# Editing a minibinder against a Radical SAM core domain-containing protein

The target was a Radical SAM core domain-containing protein from Nitrospira sp. KM1.

Target sequence: MNYDLMKDLVGMGANLTMNTTVNYDQLMDLLAIAKVSGSHITIGFAVSYDHLRELATIGGNQITFVL

Starting binder: SKKLIKRLIKAYAKALKRYLKKILKKDEKDESAKEFYDFAVDVEEIFNENEEISDEKLEKILERAEKIYKKIKEEELKKQIKELIKALKKLKNN

Predicted structure:
């Protein structure tokens, strides 16, 4: 999956379910775009406990974790 | 935490840059979009560094963002600047 395409889709308002890993900075960038567009993001891969807490703080009801 | 807020500000600056670059690609002579793009670049550079940001510098960034917000007519761009302003204010108050 092309990361630039992910940014485009989120920016257009599409919800994103991610089954492949991106790095934390890429997640933050996607989430920043989603905060403006209203998109929801589902993270289907493992992230560290500290990153989970940070992403939840920022994402609120716009983010879903598969634990 | 201040580290998390800084990462968010950088991410908003990158999103703003990306959006404005698309506008400038369609109309390279849009002086307002150029001004806003240059602002986004400046914010990204400032928050890309591992150095602390002085209260004075943070206030100047915030003043500039508020002025830009008042100039924007397009709703999506207004939303992007508003989210950046919220994050900047949150950093100032922490």
């Amino acid at each position: 999956m092309n990361y630039d395409l992910m940014k485009d889709l989120v920016g257009m308002g599409a919800n994103l379910t991610m089954n492949t890993t991106v790095n934390y900075d890429q997640l933050m960038d996607l989430l920043a775009i989603a905060k403006v567009s209203g998109s929801h993001i589902t993270i289907g891969f493992a992230v560290s406990y500290d990153h989970l807490r940070e992403l939840a703080t920022i994402g609120g009801n716009q983010i879903t974790f598969v634990l | 935490s201040k580290k998390l807020i800084k990462r968010l500000i950088k991410a908003y600056a990158k999103a703003l840059k990306r959006y404005l670059k698309k506008i400038l690609k369609k109309d390279e002579k849009d002086e307002s979009a150029k001004e806003f793009y240059d602002f986004a670049v400046d914010v990204e550079e400032i928050f890309n560094e591992n150095e602390e940001i002085s209260d004075e510098k943070l206030e100047k960034i915030l003043e500039r963002a508020e002025k830009i917000y008042k100039k924007i007519k397009e709703e999506e761009l207004k939303k992007q600047i508003k989210e950046l302003i919220k994050a900047l204010k949150k950093l100032k108050n922490n």

All complexes described here were modeled, and all binding outcomes are predictions, not measurements.

## Leu8Thr + Ala15Asp

On the binder's first helix, Leu8 grazed target Met28 and Ile58, and Ala15 grazed target Ile33. The predicted verdict on binding was strongly unfavorable. The mutant could not be placed reliably, perhaps because both edits brought polar groups to a hydrophobic surface. The starting binder remained the working design.

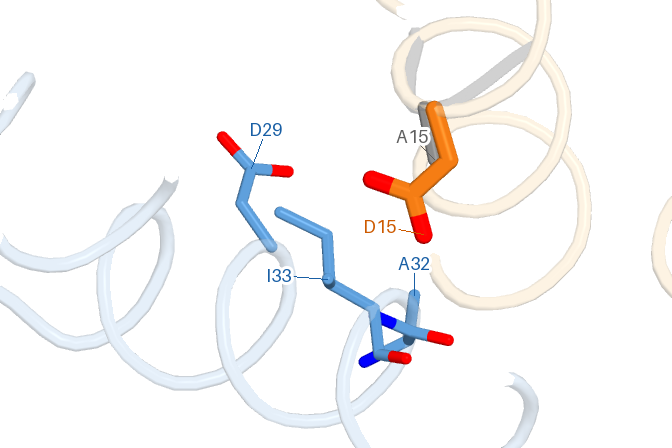
Ala15Asp, overlaid on the starting pose near target Asp29, Ala32 and Ile33, with the old side chain gray, the new one orange and target residues blue. Here and below, any dashes link polar atoms that lie close in one sampled model; the text follows the consensus of the predictions, so the two can differ.

## Lys14Gln + Arg18Leu

Binder Lys14 formed a salt bridge with target Asp29, while Arg18 bridged to target Asp8 beside the like-charged target Lys7. This mutant was expected to bind far less avidly and was dropped. No dependable complex emerged. Removing the positive partners of both aspartates may have cost more than it relieved in repulsion.

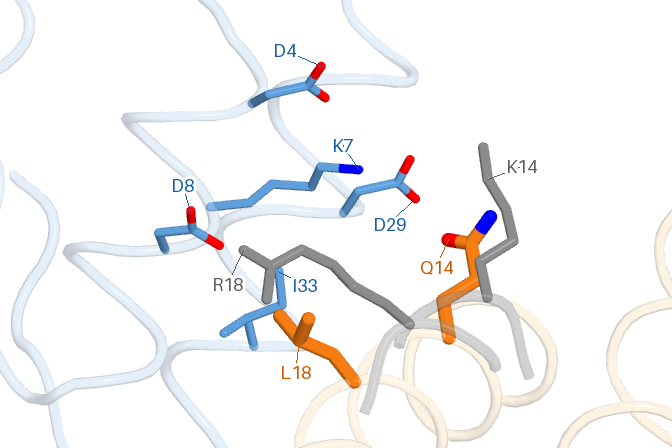
Lys14Gln and Arg18Leu with target Lys7, Asp8 and Asp29.

## Tyr12Leu

Tyr12, on the binder's first helix, rested against target Ala32 and Lys35. After the edit, the modeled binder held on more tightly, and it became the working design. Leu12 kept the Ala32 contact, while binder Leu8 and Glu83 now reached target Lys35. The smaller hydrophobic side chain probably let its neighbors settle closer.

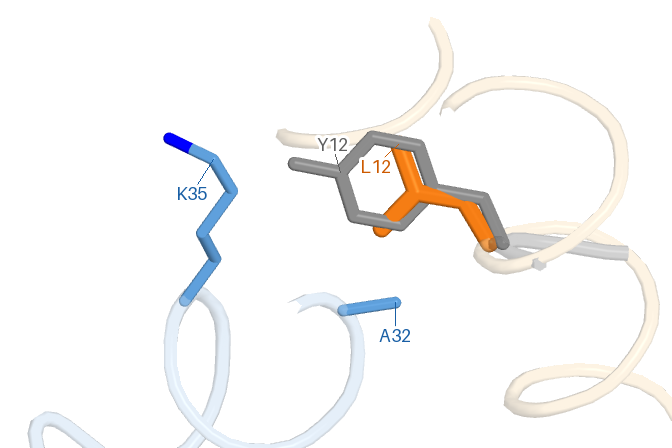
Tyr12Leu with target Ala32 and Lys35.

## Arg7Lys

Binder Arg7 lay against target Tyr24 and formed a salt bridge with Asp25. With lysine in its place, the binder's grip was predicted to stay about the same, and the edit was not kept. The lysine only brushed target Tyr24, Met28 and Glu54, suggesting that the bridge was dispensable here.

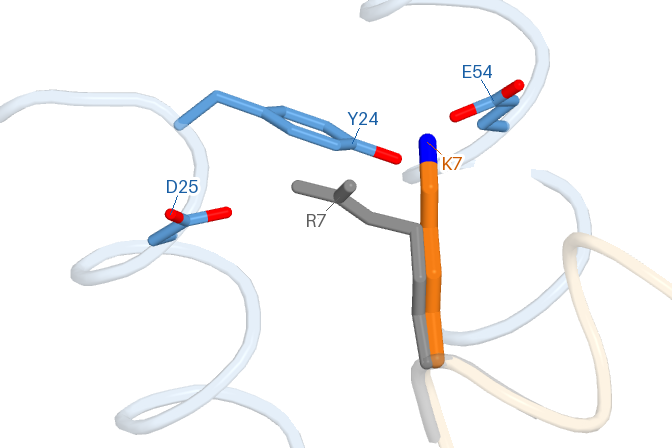
Arg7Lys with target Tyr24, Asp25 and Glu54.

## Lys14Arg + Tyr69Glu

Binder Lys14 paired with target Asp29, whereas Tyr69, on the third helix, had no lasting target contact. In silico, affinity was on par with the working design, which was retained. Arg14 preserved the salt bridge, binder Ala11 gained contact with Asp29, and Glu69 stayed out of the interface. Either positive side chain apparently suited the aspartate.

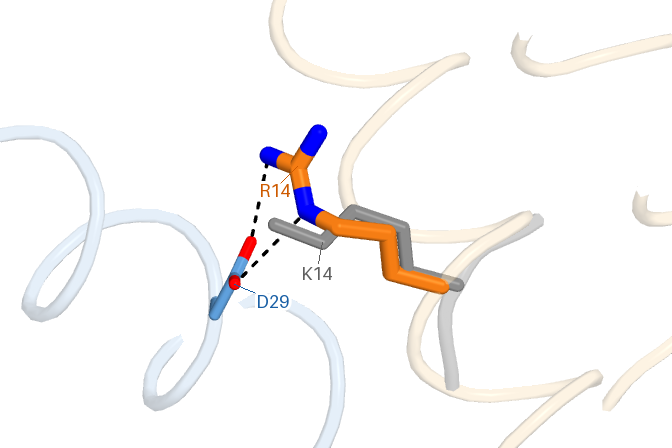
Lys14Arg with target Asp29.

## Leu4His + Ala11Leu

Binder Leu4 nestled against target Glu54, Thr57 and Ile58, and Ala11 against target Met28. The computed verdict was heavily against this pair, and it was discarded. The binding arrangement became uncertain. Histidine may have been too polar or bulky, or leucine may have crowded Met28; the effects could not be separated.

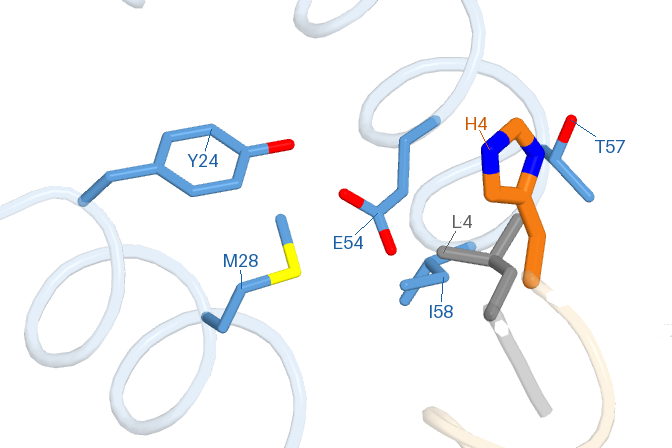
Leu4His with target Tyr24, Met28, Glu54, Thr57 and Ile58.

## Leu4Ala

This edit shortened the binder leucine that met target Glu54, Thr57 and Ile58. The mutant was expected to bind about as avidly as the working design, so leucine stayed. Ala4 still touched Glu54 and Ile58, and binder Leu8 picked up target Ala32. A small nonpolar group seemed sufficient at position 4.

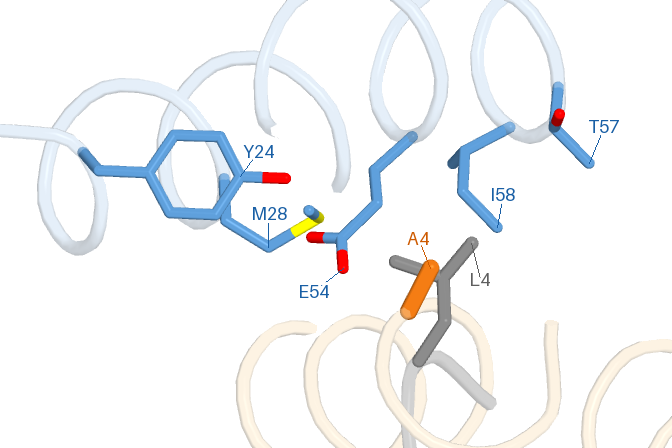
Leu4Ala with target Glu54, Thr57 and Ile58.

## Arg7Lys + Glu83Asp

Binder Arg7 engaged target Tyr24 and Asp25, and Glu83, on the fourth helix, leaned on target Lys35 and Val36. The mutant was predicted to hold on far more loosely and was set aside. It had no well-defined position on the target. Since Arg7Lys alone was tolerated, suspicion fell on the shorter reach of Asp83, or on the combination.

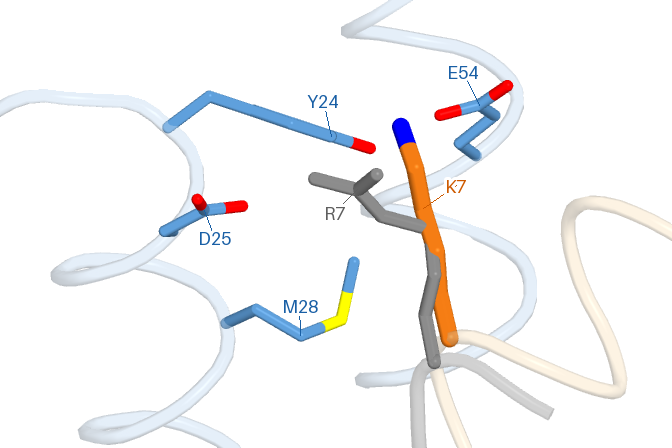
Arg7Lys with target Tyr24, Asp25, Met28 and Glu54.

## Arg7Lys + Leu12Tyr

Here the binder arginine serving target Tyr24 and Asp25 was replaced, and Leu12, beside target Ala32, reverted to tyrosine. With both edits present, the modeled hold loosened sharply, and neither was kept. The new lysine merely skimmed target Met28. Tyr12 regained target Lys35, but binder Leu8 and Glu83 lost it, and Leu8 also lost target Ile58. The ring again seemed to obstruct its neighbors.

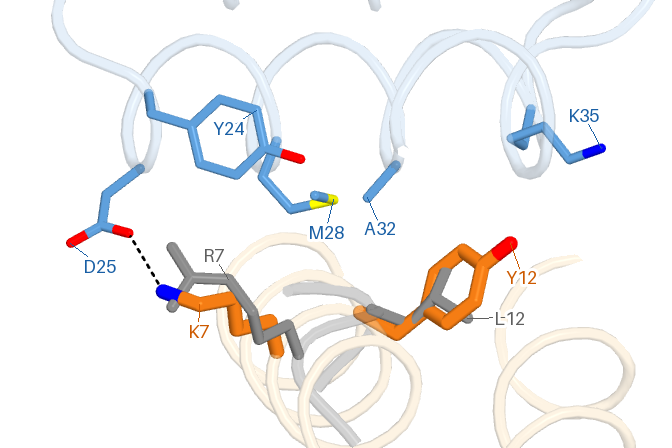
Arg7Lys and Leu12Tyr with target Tyr24, Asp25, Met28, Ala32 and Lys35.

## Leu4Gln + Arg7Lys

Binder Leu4 covered target Glu54, Thr57 and Ile58, one helical turn from Arg7 and its target partners Tyr24 and Asp25. Computed affinity declined steeply, leaving the working design unchanged. No trustworthy complex was obtained. A polar amide may have suited Ile58 poorly, especially with the arginine's contacts also gone.

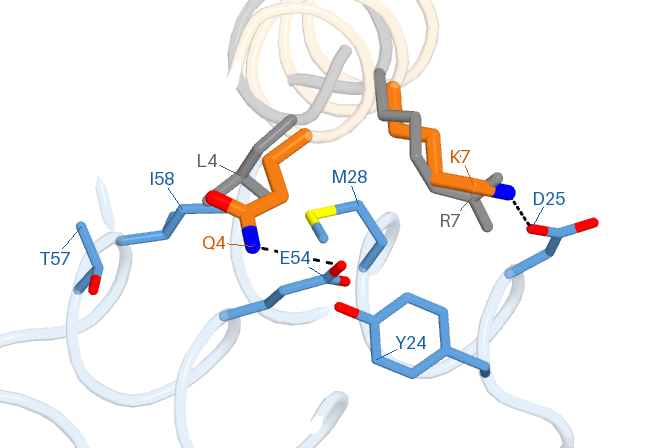
Leu4Gln and Arg7Lys with target Tyr24, Asp25, Glu54 and Ile58.

## Arg7His

Binder Arg7, the partner of target Tyr24 and Asp25, was changed on its own. The predicted verdict was very unfavorable, and arginine stayed. The mutant's placement was unresolved. Lysine had lost the salt bridge harmlessly, so histidine's rigid, polar ring was a likelier cause than the missing bridge.

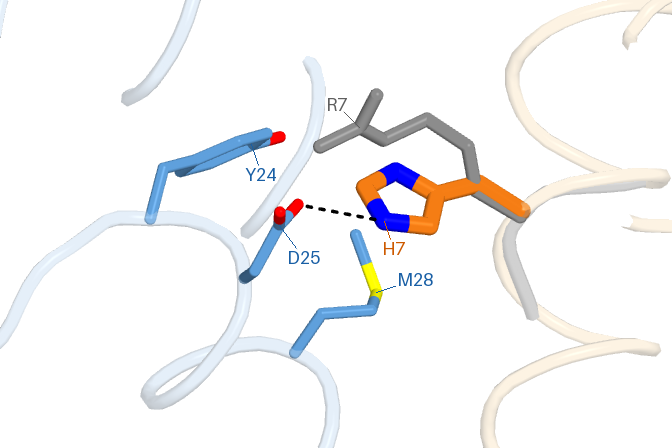
Arg7His with target Tyr24, Asp25 and Met28.

## Leu12Ala + Lys22Arg

Binder Leu12 sat against target Ala32, and Lys22 now made only glancing contact with target Asp8. The mutant was expected to bind much less avidly and was not carried forward. It found no convincing fit. Alanine may have left a gap over Ala32, although Arg22 could also have contributed.

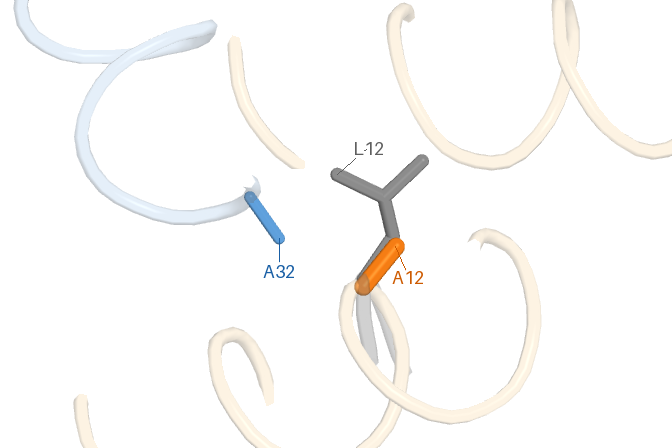
Leu12Ala with target Ala32.

## Leu4Tyr + Lys79Arg

Binder Leu4 contacted target Glu54, Thr57 and Ile58, while Lys79, on the fourth helix, brushed target Val36. After these edits, the modeled grip was far looser, and both were dropped. Tyr4 kept the leucine's partners and Arg79 hydrogen-bonded to the Val36 backbone, but binder Leu8 lost target Lys35. These contacts did not explain so large a decline.

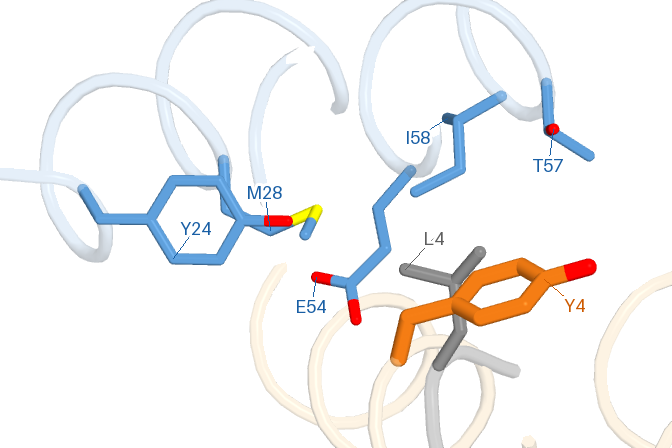
Leu4Tyr with target Tyr24, Met28, Glu54, Thr57 and Ile58.

## Lys14Arg + Phe36Tyr

Binder Lys14 bridged to target Asp29, and binder Phe36, on the second helix, made no persistent target contact. With this pair, the hold was predicted to tighten, and the mutant became the working design. Arg14 kept the bridge and binder Ala11 gained Asp29, just as in the neutral mutant containing Tyr69Glu. Tyr36 stayed off the interface, so the contacts left the difference unexplained.

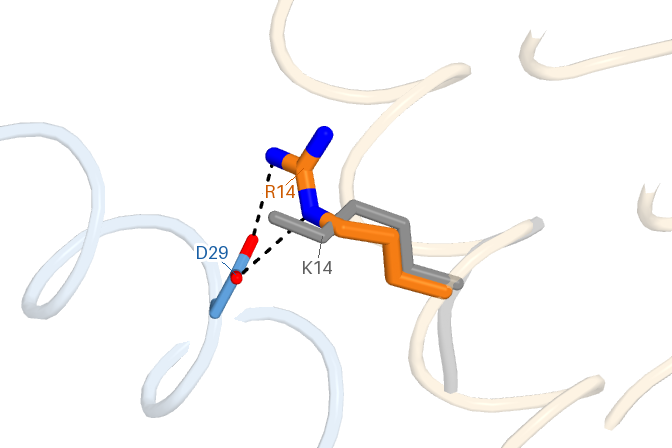
Lys14Arg with target Asp29.

## Leu8Phe + Ile53Val

Binder Leu8 touched target Lys35 and Ile58, whereas Ile53 lay in a binder loop without stable target contact. In silico, affinity improved, and both edits entered the working design. Phe8 spread across target Met28, Ala32 and Ile58. Binder Arg7 gained target Met28, Glu83 lost target Val36, and Val53 remained uninvolved. The ring plausibly filled the hydrophobic patch better, though it was not tested alone.

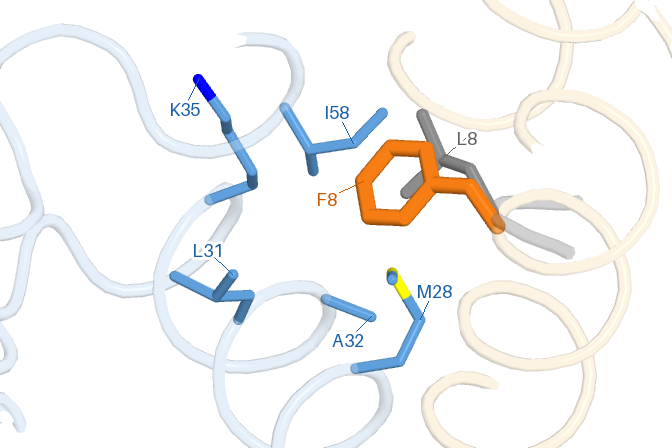
Leu8Phe with target Met28, Leu31, Ala32, Lys35 and Ile58.

## Gln80Leu

Gln80, on the binder's fourth helix, rested on target Val36. The computed verdict on leucine was strongly unfavorable, so glutamine stayed. Leu80 still met Val36 and binder Leu4 gained target Met28, but binder Lys22 lost a salt bridge to target Asp8. These distant changes suggested a shift of the binder, without clearly accounting for the loss.

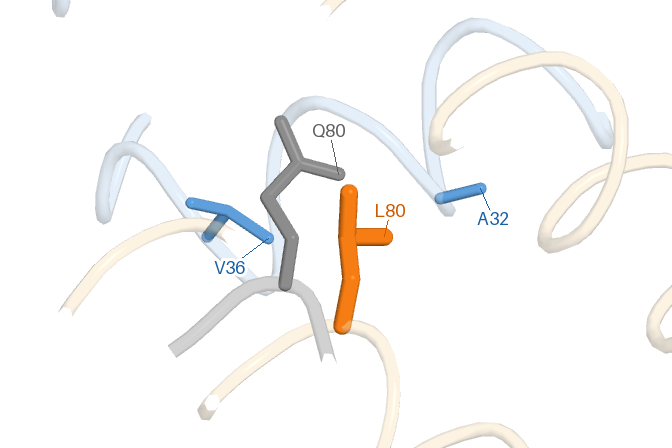
Gln80Leu with target Ala32 and Val36.

## Arg7Val

Binder Arg7 now touched target Tyr24 and Met28 while bridging to Asp25. The valine mutant was expected to bind about equally avidly and was not adopted. Val7 lay against Asp25 and Met28. Binder Leu4 traded target Thr57 and Ile58 for Tyr24, Leu55 and a backbone hydrogen bond to Glu54, and binder Arg18 left target Lys7. This repacking may have offset the missing bridge.

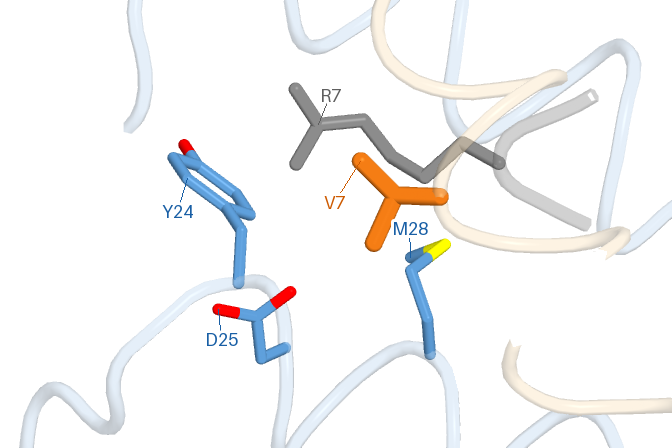
Arg7Val with target Tyr24, Asp25 and Met28.

## Ala15Leu + Glu76Thr

Binder Ala15 only just reached target Ala32 and Ile33, and Glu76, on the fourth helix, grazed target Gly11 and Val36. The mutant was predicted to hold on more tightly and became the working design. Leu15 settled against Ala32 and Ile33, while Thr76 withdrew from the target. Binder Lys3 gained a backbone hydrogen bond to target Glu54, Leu4 exchanged target Thr57 and Ile58 for Tyr24 and His51, and Arg7 lost target Met28. Fuller hydrophobic coverage by Leu15 was a plausible cause, though Glu76Thr may have shared in the gain.

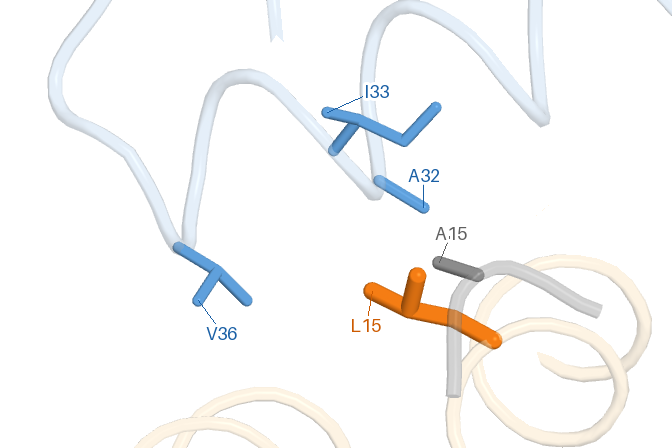
Ala15Leu with target Ala32, Ile33 and Val36.

## The final design

The best design overall carried Leu8Phe, Tyr12Leu, Lys14Arg, Ala15Leu, Phe36Tyr, Ile53Val and Glu76Thr. It was predicted to bind far better than the starting binder, and its interface was modeled with confidence.

Final binder: SKKLIKRFIKALARLLKRYLKKILKKDEKDESAKEYYDFAVDVEEIFNENEEVSDEKLEKILERAEKIYKKIKEETLKKQIKELIKALKKLKNN

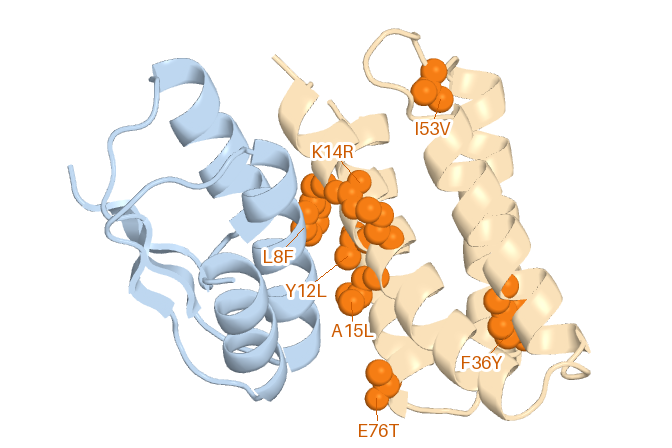
The final complex, with the target pale blue, the binder pale orange and side chains that differ from the start as orange spheres.

## What the predictions favored

The predictions favored a hydrophobic face on the binder's first helix, covering target Met28, Leu31, Ala32, Ile33 and Ile58. This meant phenylalanine at binder position 8, leucine at 12 and 15, and alanine at 11, with leucine or alanine at 4.

Along the edge, they favored lysine or arginine at binder position 14, opposite target Asp29. Binder Arg7 paired with target Asp25, but lysine or valine could substitute as single edits. On the fourth helix, they favored keeping Gln80 against target Val36 and, less certainly, Glu83 against target Lys35.

The clearest binder residues to avoid were histidine at 7, tyrosine at 12 and leucine at 80. Paired edits gave less specific warnings against polar residues at 4, 8 and 15, tyrosine at 4, leucine at 11, alanine at 12, and removing the positive charges at 14 and 18 together.